# Editing an antibody against the polyketide-8 synthase acyl carrier protein

A loop glutamate, met by a cluster of basic antibody residues, is the most distinctive feature of this acidic site on the polyketide-8 synthase acyl carrier protein from Actinomycetes. All structures and binding outcomes here are predicted rather than measured.

Target sequence: MAEITDDIRERVKKIVCDILEVEPAELTETTVYTEEFGADSLAVIEILTALEDTLDVSIDQAEAPRMVSLAGIYDVLAEA

Starting antibody Fv: VH: EVTLKESGPALVKPTQTLTLTCTFSGFSADTDNFRVGWIRQPPGKALEWLANIYRFDFKVYNPSLKNRLTISKDTSKNQVVLTMTNMDPVDTATYYCARIRRKGIAVWGQGTMVTVSS VL: DIQMTQSPSSLSASVGDRVTITCLASEDILKFLAWYQQKPGKAPKLLIYAASTLQSGVPSRFSGSGSGTDYTLTISSLQPEDFATYYCQQARYSPLTFGGGTKVEIK

Predicted structure:
Amino acid sequence: MAEITDDIRERVKKIVCDILEVEPAELTETTVYTEEFGADSLAVIEILTALEDTLDVSIDQAEAPRMVSLAGIYDVLAEA
Amino acid sequence: EVTLKESGPALVKPTQTLTLTCTFSGFSADTDNFRVGWIRQPPGKALEWLANIYRFDFKVYNPSLKNRLTISKDTSKNQVVLTMTNMDPVDTATYYCARIRRKGIAVWGQGTMVTVSS
Amino acid sequence: DIQMTQSPSSLSASVGDRVTITCLASEDILKFLAWYQQKPGKAPKLLIYAASTLQSGVPSRFSGSGSGTDYTLTISSLQPEDFATYYCQQARYSPLTFGGGTKVEIK
Repeated sequence: MAEITDDIRERVKKIVCDILEVEPAELTETTVYTEEFGADSLAVIEILTALEDTLDVSIDQAEAPRMVSLAGIYDVLAEA
Repeated sequence: EVTLKESGPALVKPTQTLTLTCTFSGFSADTDNFRVGWIRQPPGKALEWLANIYRFDFKVYNPSLKNRLTISKDTSKNQVVLTMTNMDPVDTATYYCARIRRKGIAVWGQGTMVTVSS
Repeated sequence: DIQMTQSPSSLSASVGDRVTITCLASEDILKFLAWYQQKPGKAPKLLIYAASTLQSGVPSRFSGSGSGTDYTLTISSLQPEDFATYYCQQARYSPLTFGGGTKVEIK
């Protein structure tokens, strides 16, 4: 993905919040939601797969360990 | 309004395979947080979680039962199906399907009683 | 797997009593704990989620507290409709696991 726009950031945050069942105000870019909200590895894969579907991108599942915060997700998406 | 309803046989014989269907309405299998699961309760005993199925066909099984359980969904019919092989009298229980949430399970089916007898 | 140890397994109480039920998790569950009420022949009813958040429509006499591995459900003044079996459930880790239940009976 060539650019991480504000629209993409908003869509990513919505997906993460929906899957984790947290309010947007609880989630900052650096929040490690596997630690703060107890998201397990399946929750991270759910997020990864939902992002692929919604953003029409391909993300190697090997990236899952980096996708434990919004910041990590943005880094992965910028490289895709 | 979100609802789920279990259907299947009330009586099975030992060694037979149980197939249960959960028909749900009021939510879509295509939502990001789609999660439907099965929970059973033997008469007078505690609740035991069996399996969950997620939007993209991710599946998680109770490890003690995983060799006997298969969960699947038919998105076009709003159905989730649980199959449990090699039934035994100890598997006699009320079987519930439910919408699984991290915020807790607010929506349960009414349950279906399955008796396993020789 | 996270084991949930619930105590007591049963108790007898009178209308108006304060009732306290405890639930111990084998590992830290970060307040991802739910409490359910179940009456005979009925599906469980969600009372409390996130350890202390009251589900919509649940009377304020129910409250939850705790953190880490130790959690408590309190009924401040027991009512006739509160005689039931109560279950805790952790929601941090798969597989989801329930406590063994606490039956609250009329004294």

Antibody residues are marked HC (heavy chain) or LC (light chain) and numbered sequentially along each chain; unmarked residues belong to the target. The glutamate, E21, meets HC R35 and HC residues 101–103. Nearby, CDR-H2 lies along the helix spanning L42 to D53, while the light chain rests on F37 and G38.

## Round 1: HC F56→Y

With HC F56→Y, computed binding goes down from the starting design. Tyrosine still rests on T49, A50 and D53, but its hydroxyl may unsettle CDR-H2: the HC R55 salt bridge to D53 breaks, HC Y54 leaves L42 and HC F58 leaves T49. New contacts elsewhere do not compensate.

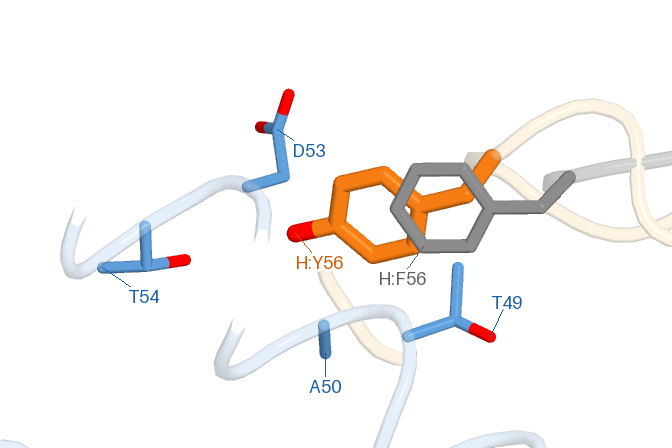
HC F56→Y beside T49, A50 and D53, with the old side chain gray, the new one orange and target residues blue. Only one of the repeated predictions is pictured each time, with dashes for its possible hydrogen bonds; the text follows the consensus of the predictions, so the two can differ.

## Round 2: HC R55→D

HC R55→D sends computed binding far down. The arginine pairs with D53, and without it the antibody cannot be placed reliably. An aspartate facing another aspartate probably turns attraction into repulsion.

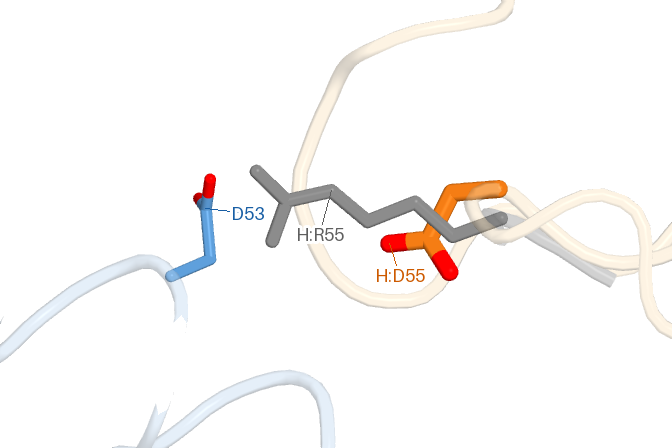
HC R55→D near D53, overlaid on the earlier pose.

## Round 3: HC R101→K and LC L30→S

Combining HC R101→K with LC L30→S raises computed binding, and both edits enter the running best. Lysine keeps a positive side chain against E21, while serine gives up leucine's faint contact with E35 and G38. These contacts do not explain the gain, and neither edit can be credited alone.

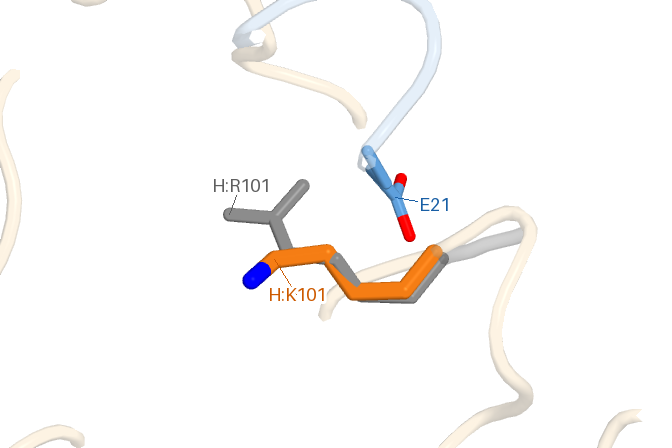
HC R101→K beside E21.

## Round 4: HC F56→Y

On the new running best, HC F56→Y again lowers computed binding. Tyrosine adds a hydrogen bond to T54, but HC R55 once more loses D53, and HC D32 loses its packing against I19. The new bond seems a poor exchange.

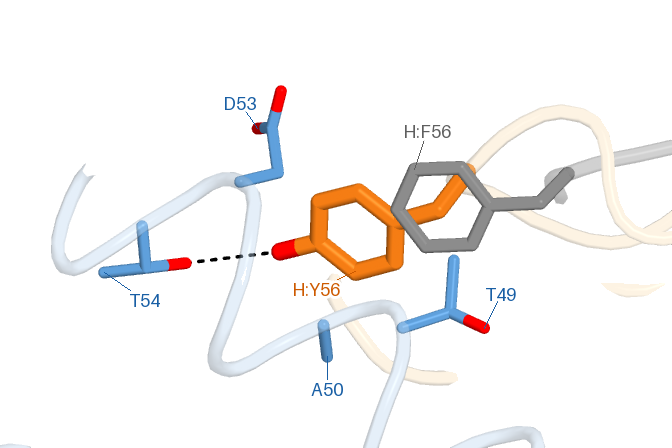
HC F56→Y with T49, A50, D53 and T54.

## Round 5: HC R102→P and LC F32→W

After HC R102→P and LC F32→W, computed binding falls sharply, leaving no dependable pose. The arginine hydrogen-bonds to the L20 and F37 backbones and, through its own backbone, to E21; the phenylalanine covers F37 and G38. Proline cannot donate hydrogen bonds, and tryptophan may crowd the loop, so either could be responsible.

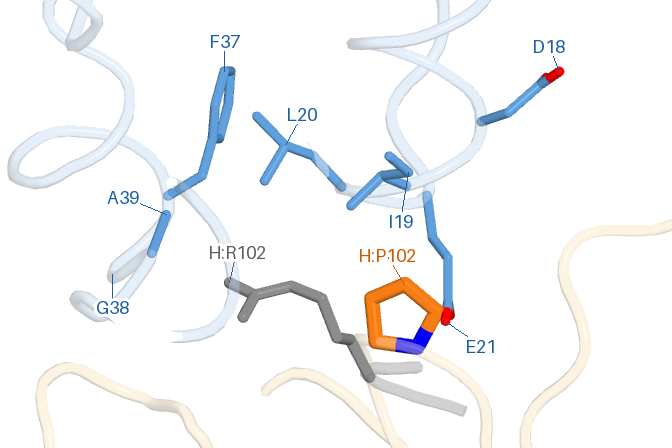
HC R102→P near L20, E21 and F37, overlaid on the earlier pose.

## Round 6: HC D32→R and HC R102→N

HC D32→R with HC R102→N takes computed binding far down. The new arginine replaces a like-charge pairing at D18 with a salt bridge, but approaches the positive K14. Asparagine holds L20 and E21 yet seems too short to reach F37. The hydrogen bonds from HC N33 to D18 and HC K103 to E21 also disappear.

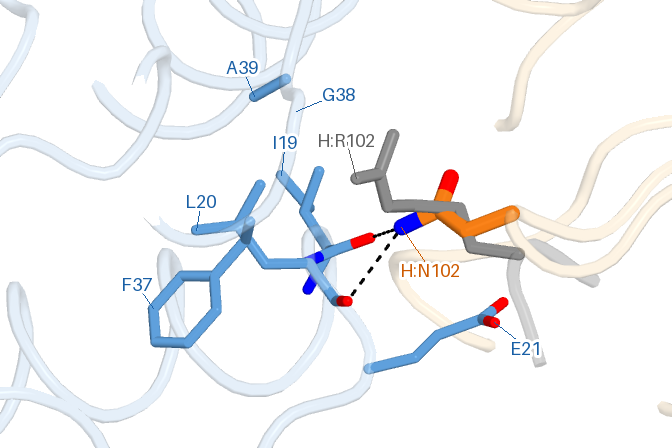
HC R102→N among I19, L20, E21 and F37.

## Round 7: HC R55→Y and LC F32→M

Under HC R55→Y and LC F32→M, computed binding drops steeply. Tyrosine only grazes D53, where arginine forms a salt bridge, and methionine keeps G38 but loses F37. Both the missing charge and the missing aromatic contact plausibly contribute.

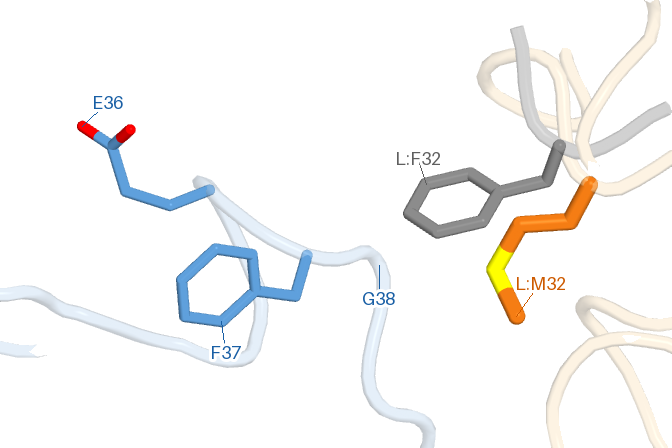
LC F32→M beside E36, F37 and G38.

## Round 8: HC D32→I and HC F56→Y

When HC D32→I accompanies HC F56→Y, computed binding goes up, and both are carried forward. Isoleucine sits against I19 and removes a negative charge near D18. Tyrosine now hydrogen-bonds to D53, with the HC R55 salt bridge intact.

Only the isoleucine distinguishes this variant from round 4, so it accounts for the reversal, probably by replacing repulsion with hydrophobic packing.

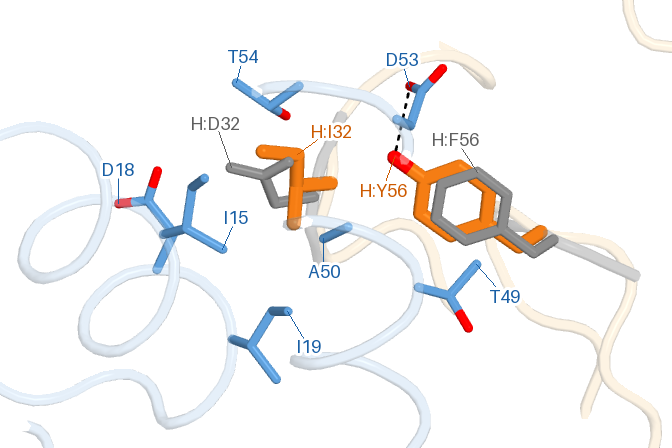
HC D32→I and HC F56→Y with D18, I19, T49, A50 and D53.

## Round 9: HC Y54→F and HC R102→K

HC Y54→F and HC R102→K together bring computed binding down. Phenylalanine preserves the packing against L42 and E46. Lysine retains E21 but loses L20 and the hydrogen bonds to the F37 and G38 backbones. This suggests that arginine's branched donor group matters beyond its charge, although the edits are not separated.

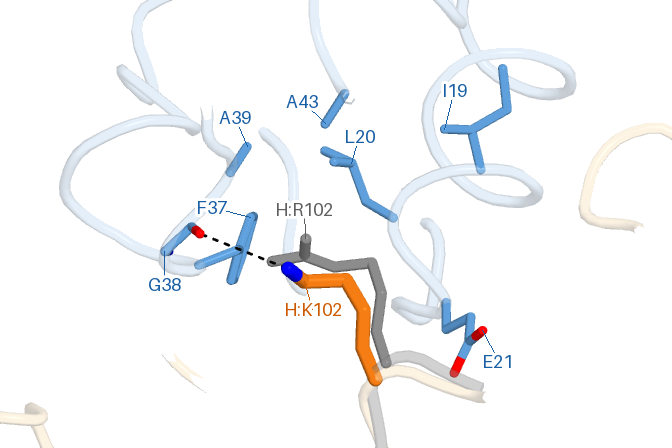
HC R102→K near L20, E21, F37 and G38.

## Round 10: LC S30→N

LC S30→N leaves computed binding about level and is not kept. Serine has no persistent target contact, and asparagine merely brushes E35. HC R102 loses its bond to G38 at little apparent cost.

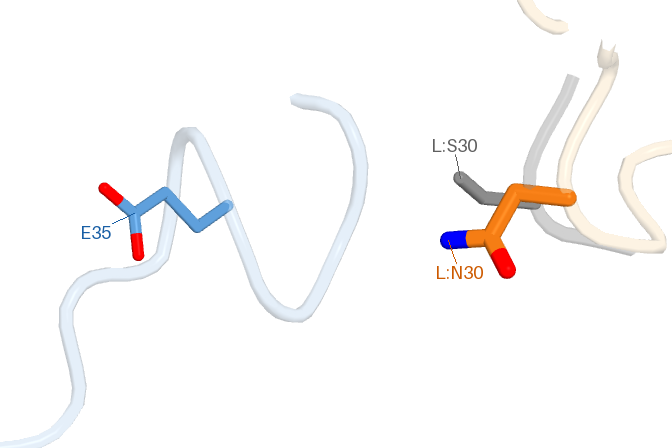
LC S30→N near E35.

## Round 11: HC Y56→F and LC F32→N

With HC Y56→F and LC F32→N, computed binding declines. Removing the hydroxyl removes its bond to D53, and the small, polar asparagine scarcely reaches F37 and G38. HC F58 also loses E46 and T49. Since phenylalanine outperforms tyrosine in rounds 1 and 4, the light-chain edit is a plausible but unproven cause.

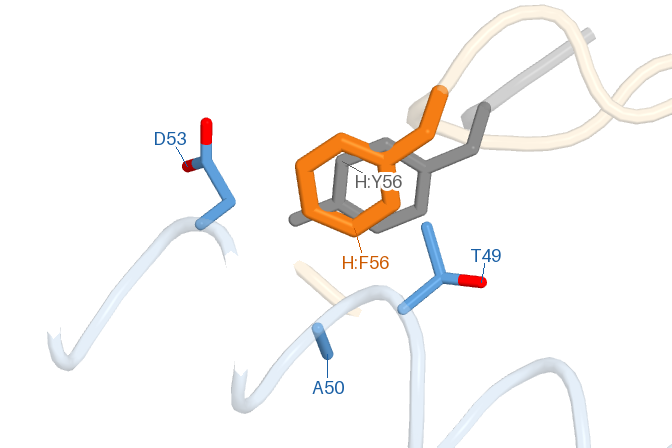
HC Y56→F against T49, A50 and D53.

## Round 12: HC R35→Y

HC R35→Y drives computed binding far down, and no reliable complex emerges. Arginine forms salt bridges with E21 and E46 and a hydrogen bond to the I19 backbone. A neutral ring presumably cannot link the acidic loop and helix in this way.

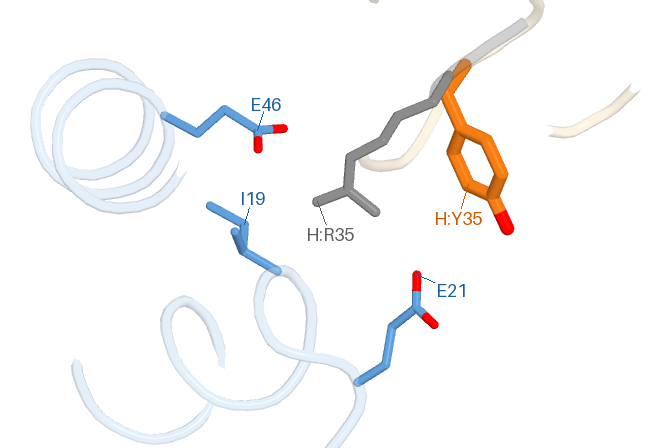
HC R35→Y with I19, E21 and E46, overlaid on the earlier pose.

## Round 13: HC Y54→S and HC F58→S

HC Y54→S plus HC F58→S produces a large fall in computed binding, and the antibody's placement becomes uncertain. Between them, the original rings cover L42, I45, E46 and T49. Serines are probably too small and polar to bury that helical face.

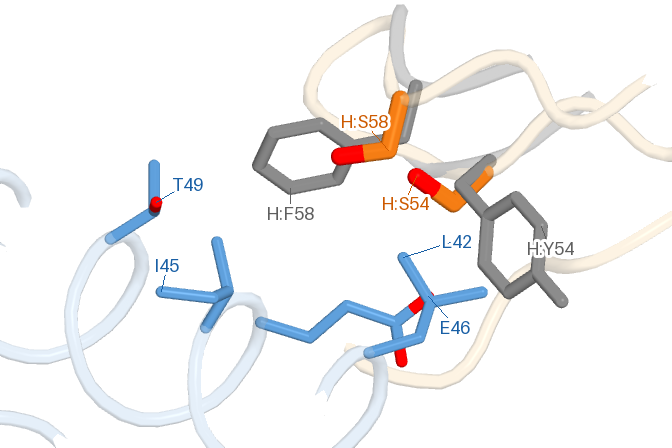
HC Y54→S and HC F58→S with L42, I45, E46 and T49.

## Round 14: LC P95→S

LC P95→S moves computed binding up and joins the running best. Neither residue consistently touches the target, but LC R92 gains a hydrogen bond to the G38 backbone, and LC S94 gains one to D40. Releasing proline's constraint may let CDR-L3 settle against the target loop.

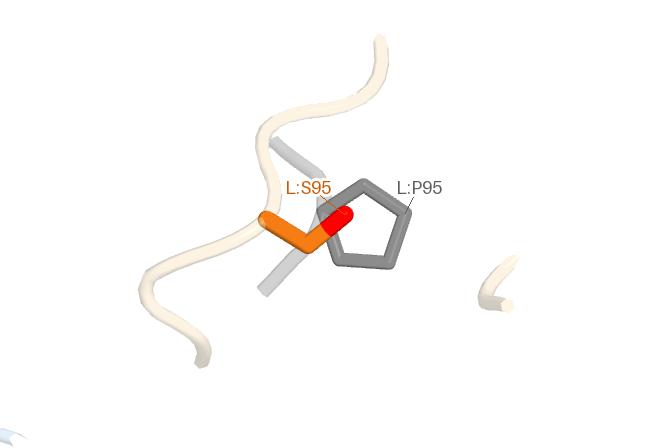
LC P95→S, with no target residue close enough to draw.

## Round 15: HC R35→P and LC Y93→R

Following HC R35→P and LC Y93→R, computed binding goes far down, with no trustworthy pose. Proline removes the charge that engages E21 and E46, whereas the replaced tyrosine only skims D40. Round 12 makes the heavy-chain edit the likelier cause.

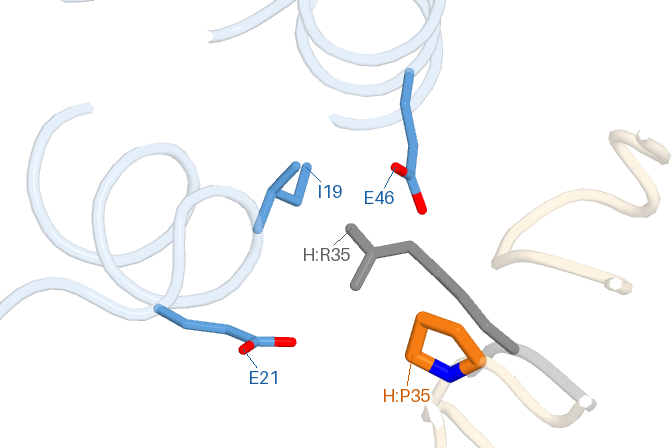
HC R35→P with I19, E21 and E46.

## Round 16: LC T53→N

With LC T53→N, computed binding holds roughly steady, and the running best stands. Neither side chain has a lasting target contact from this CDR-L2 position.

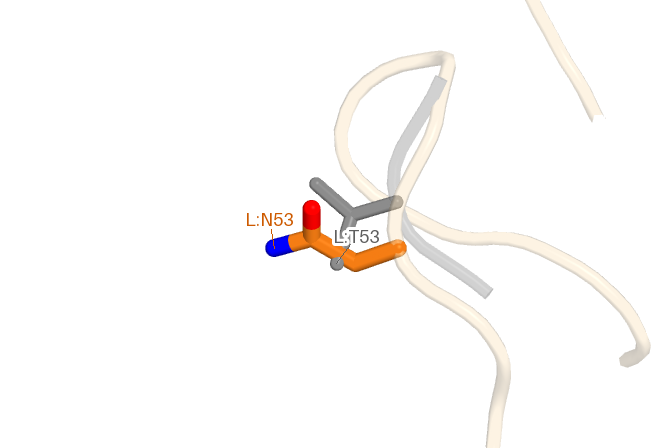
LC T53→N, with no target residue within drawing range.

## Round 17: LC S30→N

Repeated on the current running best, LC S30→N leaves computed binding essentially unchanged and is not retained. Unlike serine, asparagine now hydrogen-bonds to the E35 backbone, but such a peripheral bond may simply replace one to water.

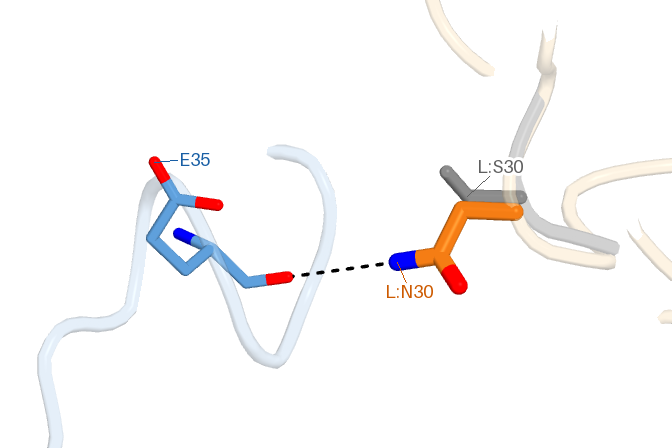
LC S30→N beside E35.

## The overall best design

The best design carries HC D32→I, HC F56→Y, HC R101→K, LC L30→S and LC P95→S. Its computed binding is far above that of the start, and its interface is confidently predicted.

Final sequences: VH: EVTLKESGPALVKPTQTLTLTCTFSGFSADTINFRVGWIRQPPGKALEWLANIYRYDFKVYNPSLKNRLTISKDTSKNQVVLTMTNMDPVDTATYYCARIKRKGIAVWGQGTMVTVSS VL: DIQMTQSPSSLSASVGDRVTITCLASEDISKFLAWYQQKPGKAPKLLIYAASTLQSGVPSRFSGSGSGTDYTLTISSLQPEDFATYYCQQARYSSLTFGGGTKVEIK

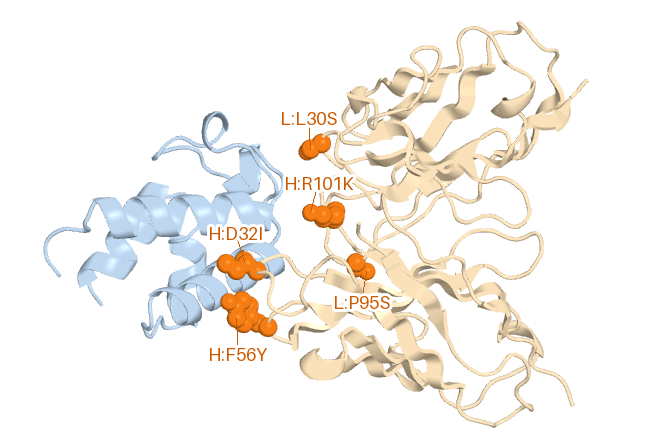
The final complex, with the target pale blue, the antibody pale orange and side chains that differ from the start as orange spheres.

## What this target wants from a binder

The predictions favor well-placed arginines: HC R35 between E21 and E46, HC R55 opposite D53, and HC R102 reaching from E21 to the F37 backbone. Every variant replacing one of them fares worse, though HC R102 is only changed alongside other edits. HC K101 and HC K103 complete the basic surroundings of E21.

They also favor aromatic rings at HC 54, HC 56 and HC 58 along the helix, and phenylalanine at LC 32 against F37. Tyrosine at HC 56 succeeds only alongside HC I32, whose uncharged, hydrophobic side chain suits I19. Serine at LC 95 appears to help its neighbors bond to G38 and D40.

The predicted liabilities are acidic side chains facing D18 or D53, loss of the arginines, and small polar substitutes for the rings. Polar swaps at LC 30 and LC 53 make little difference.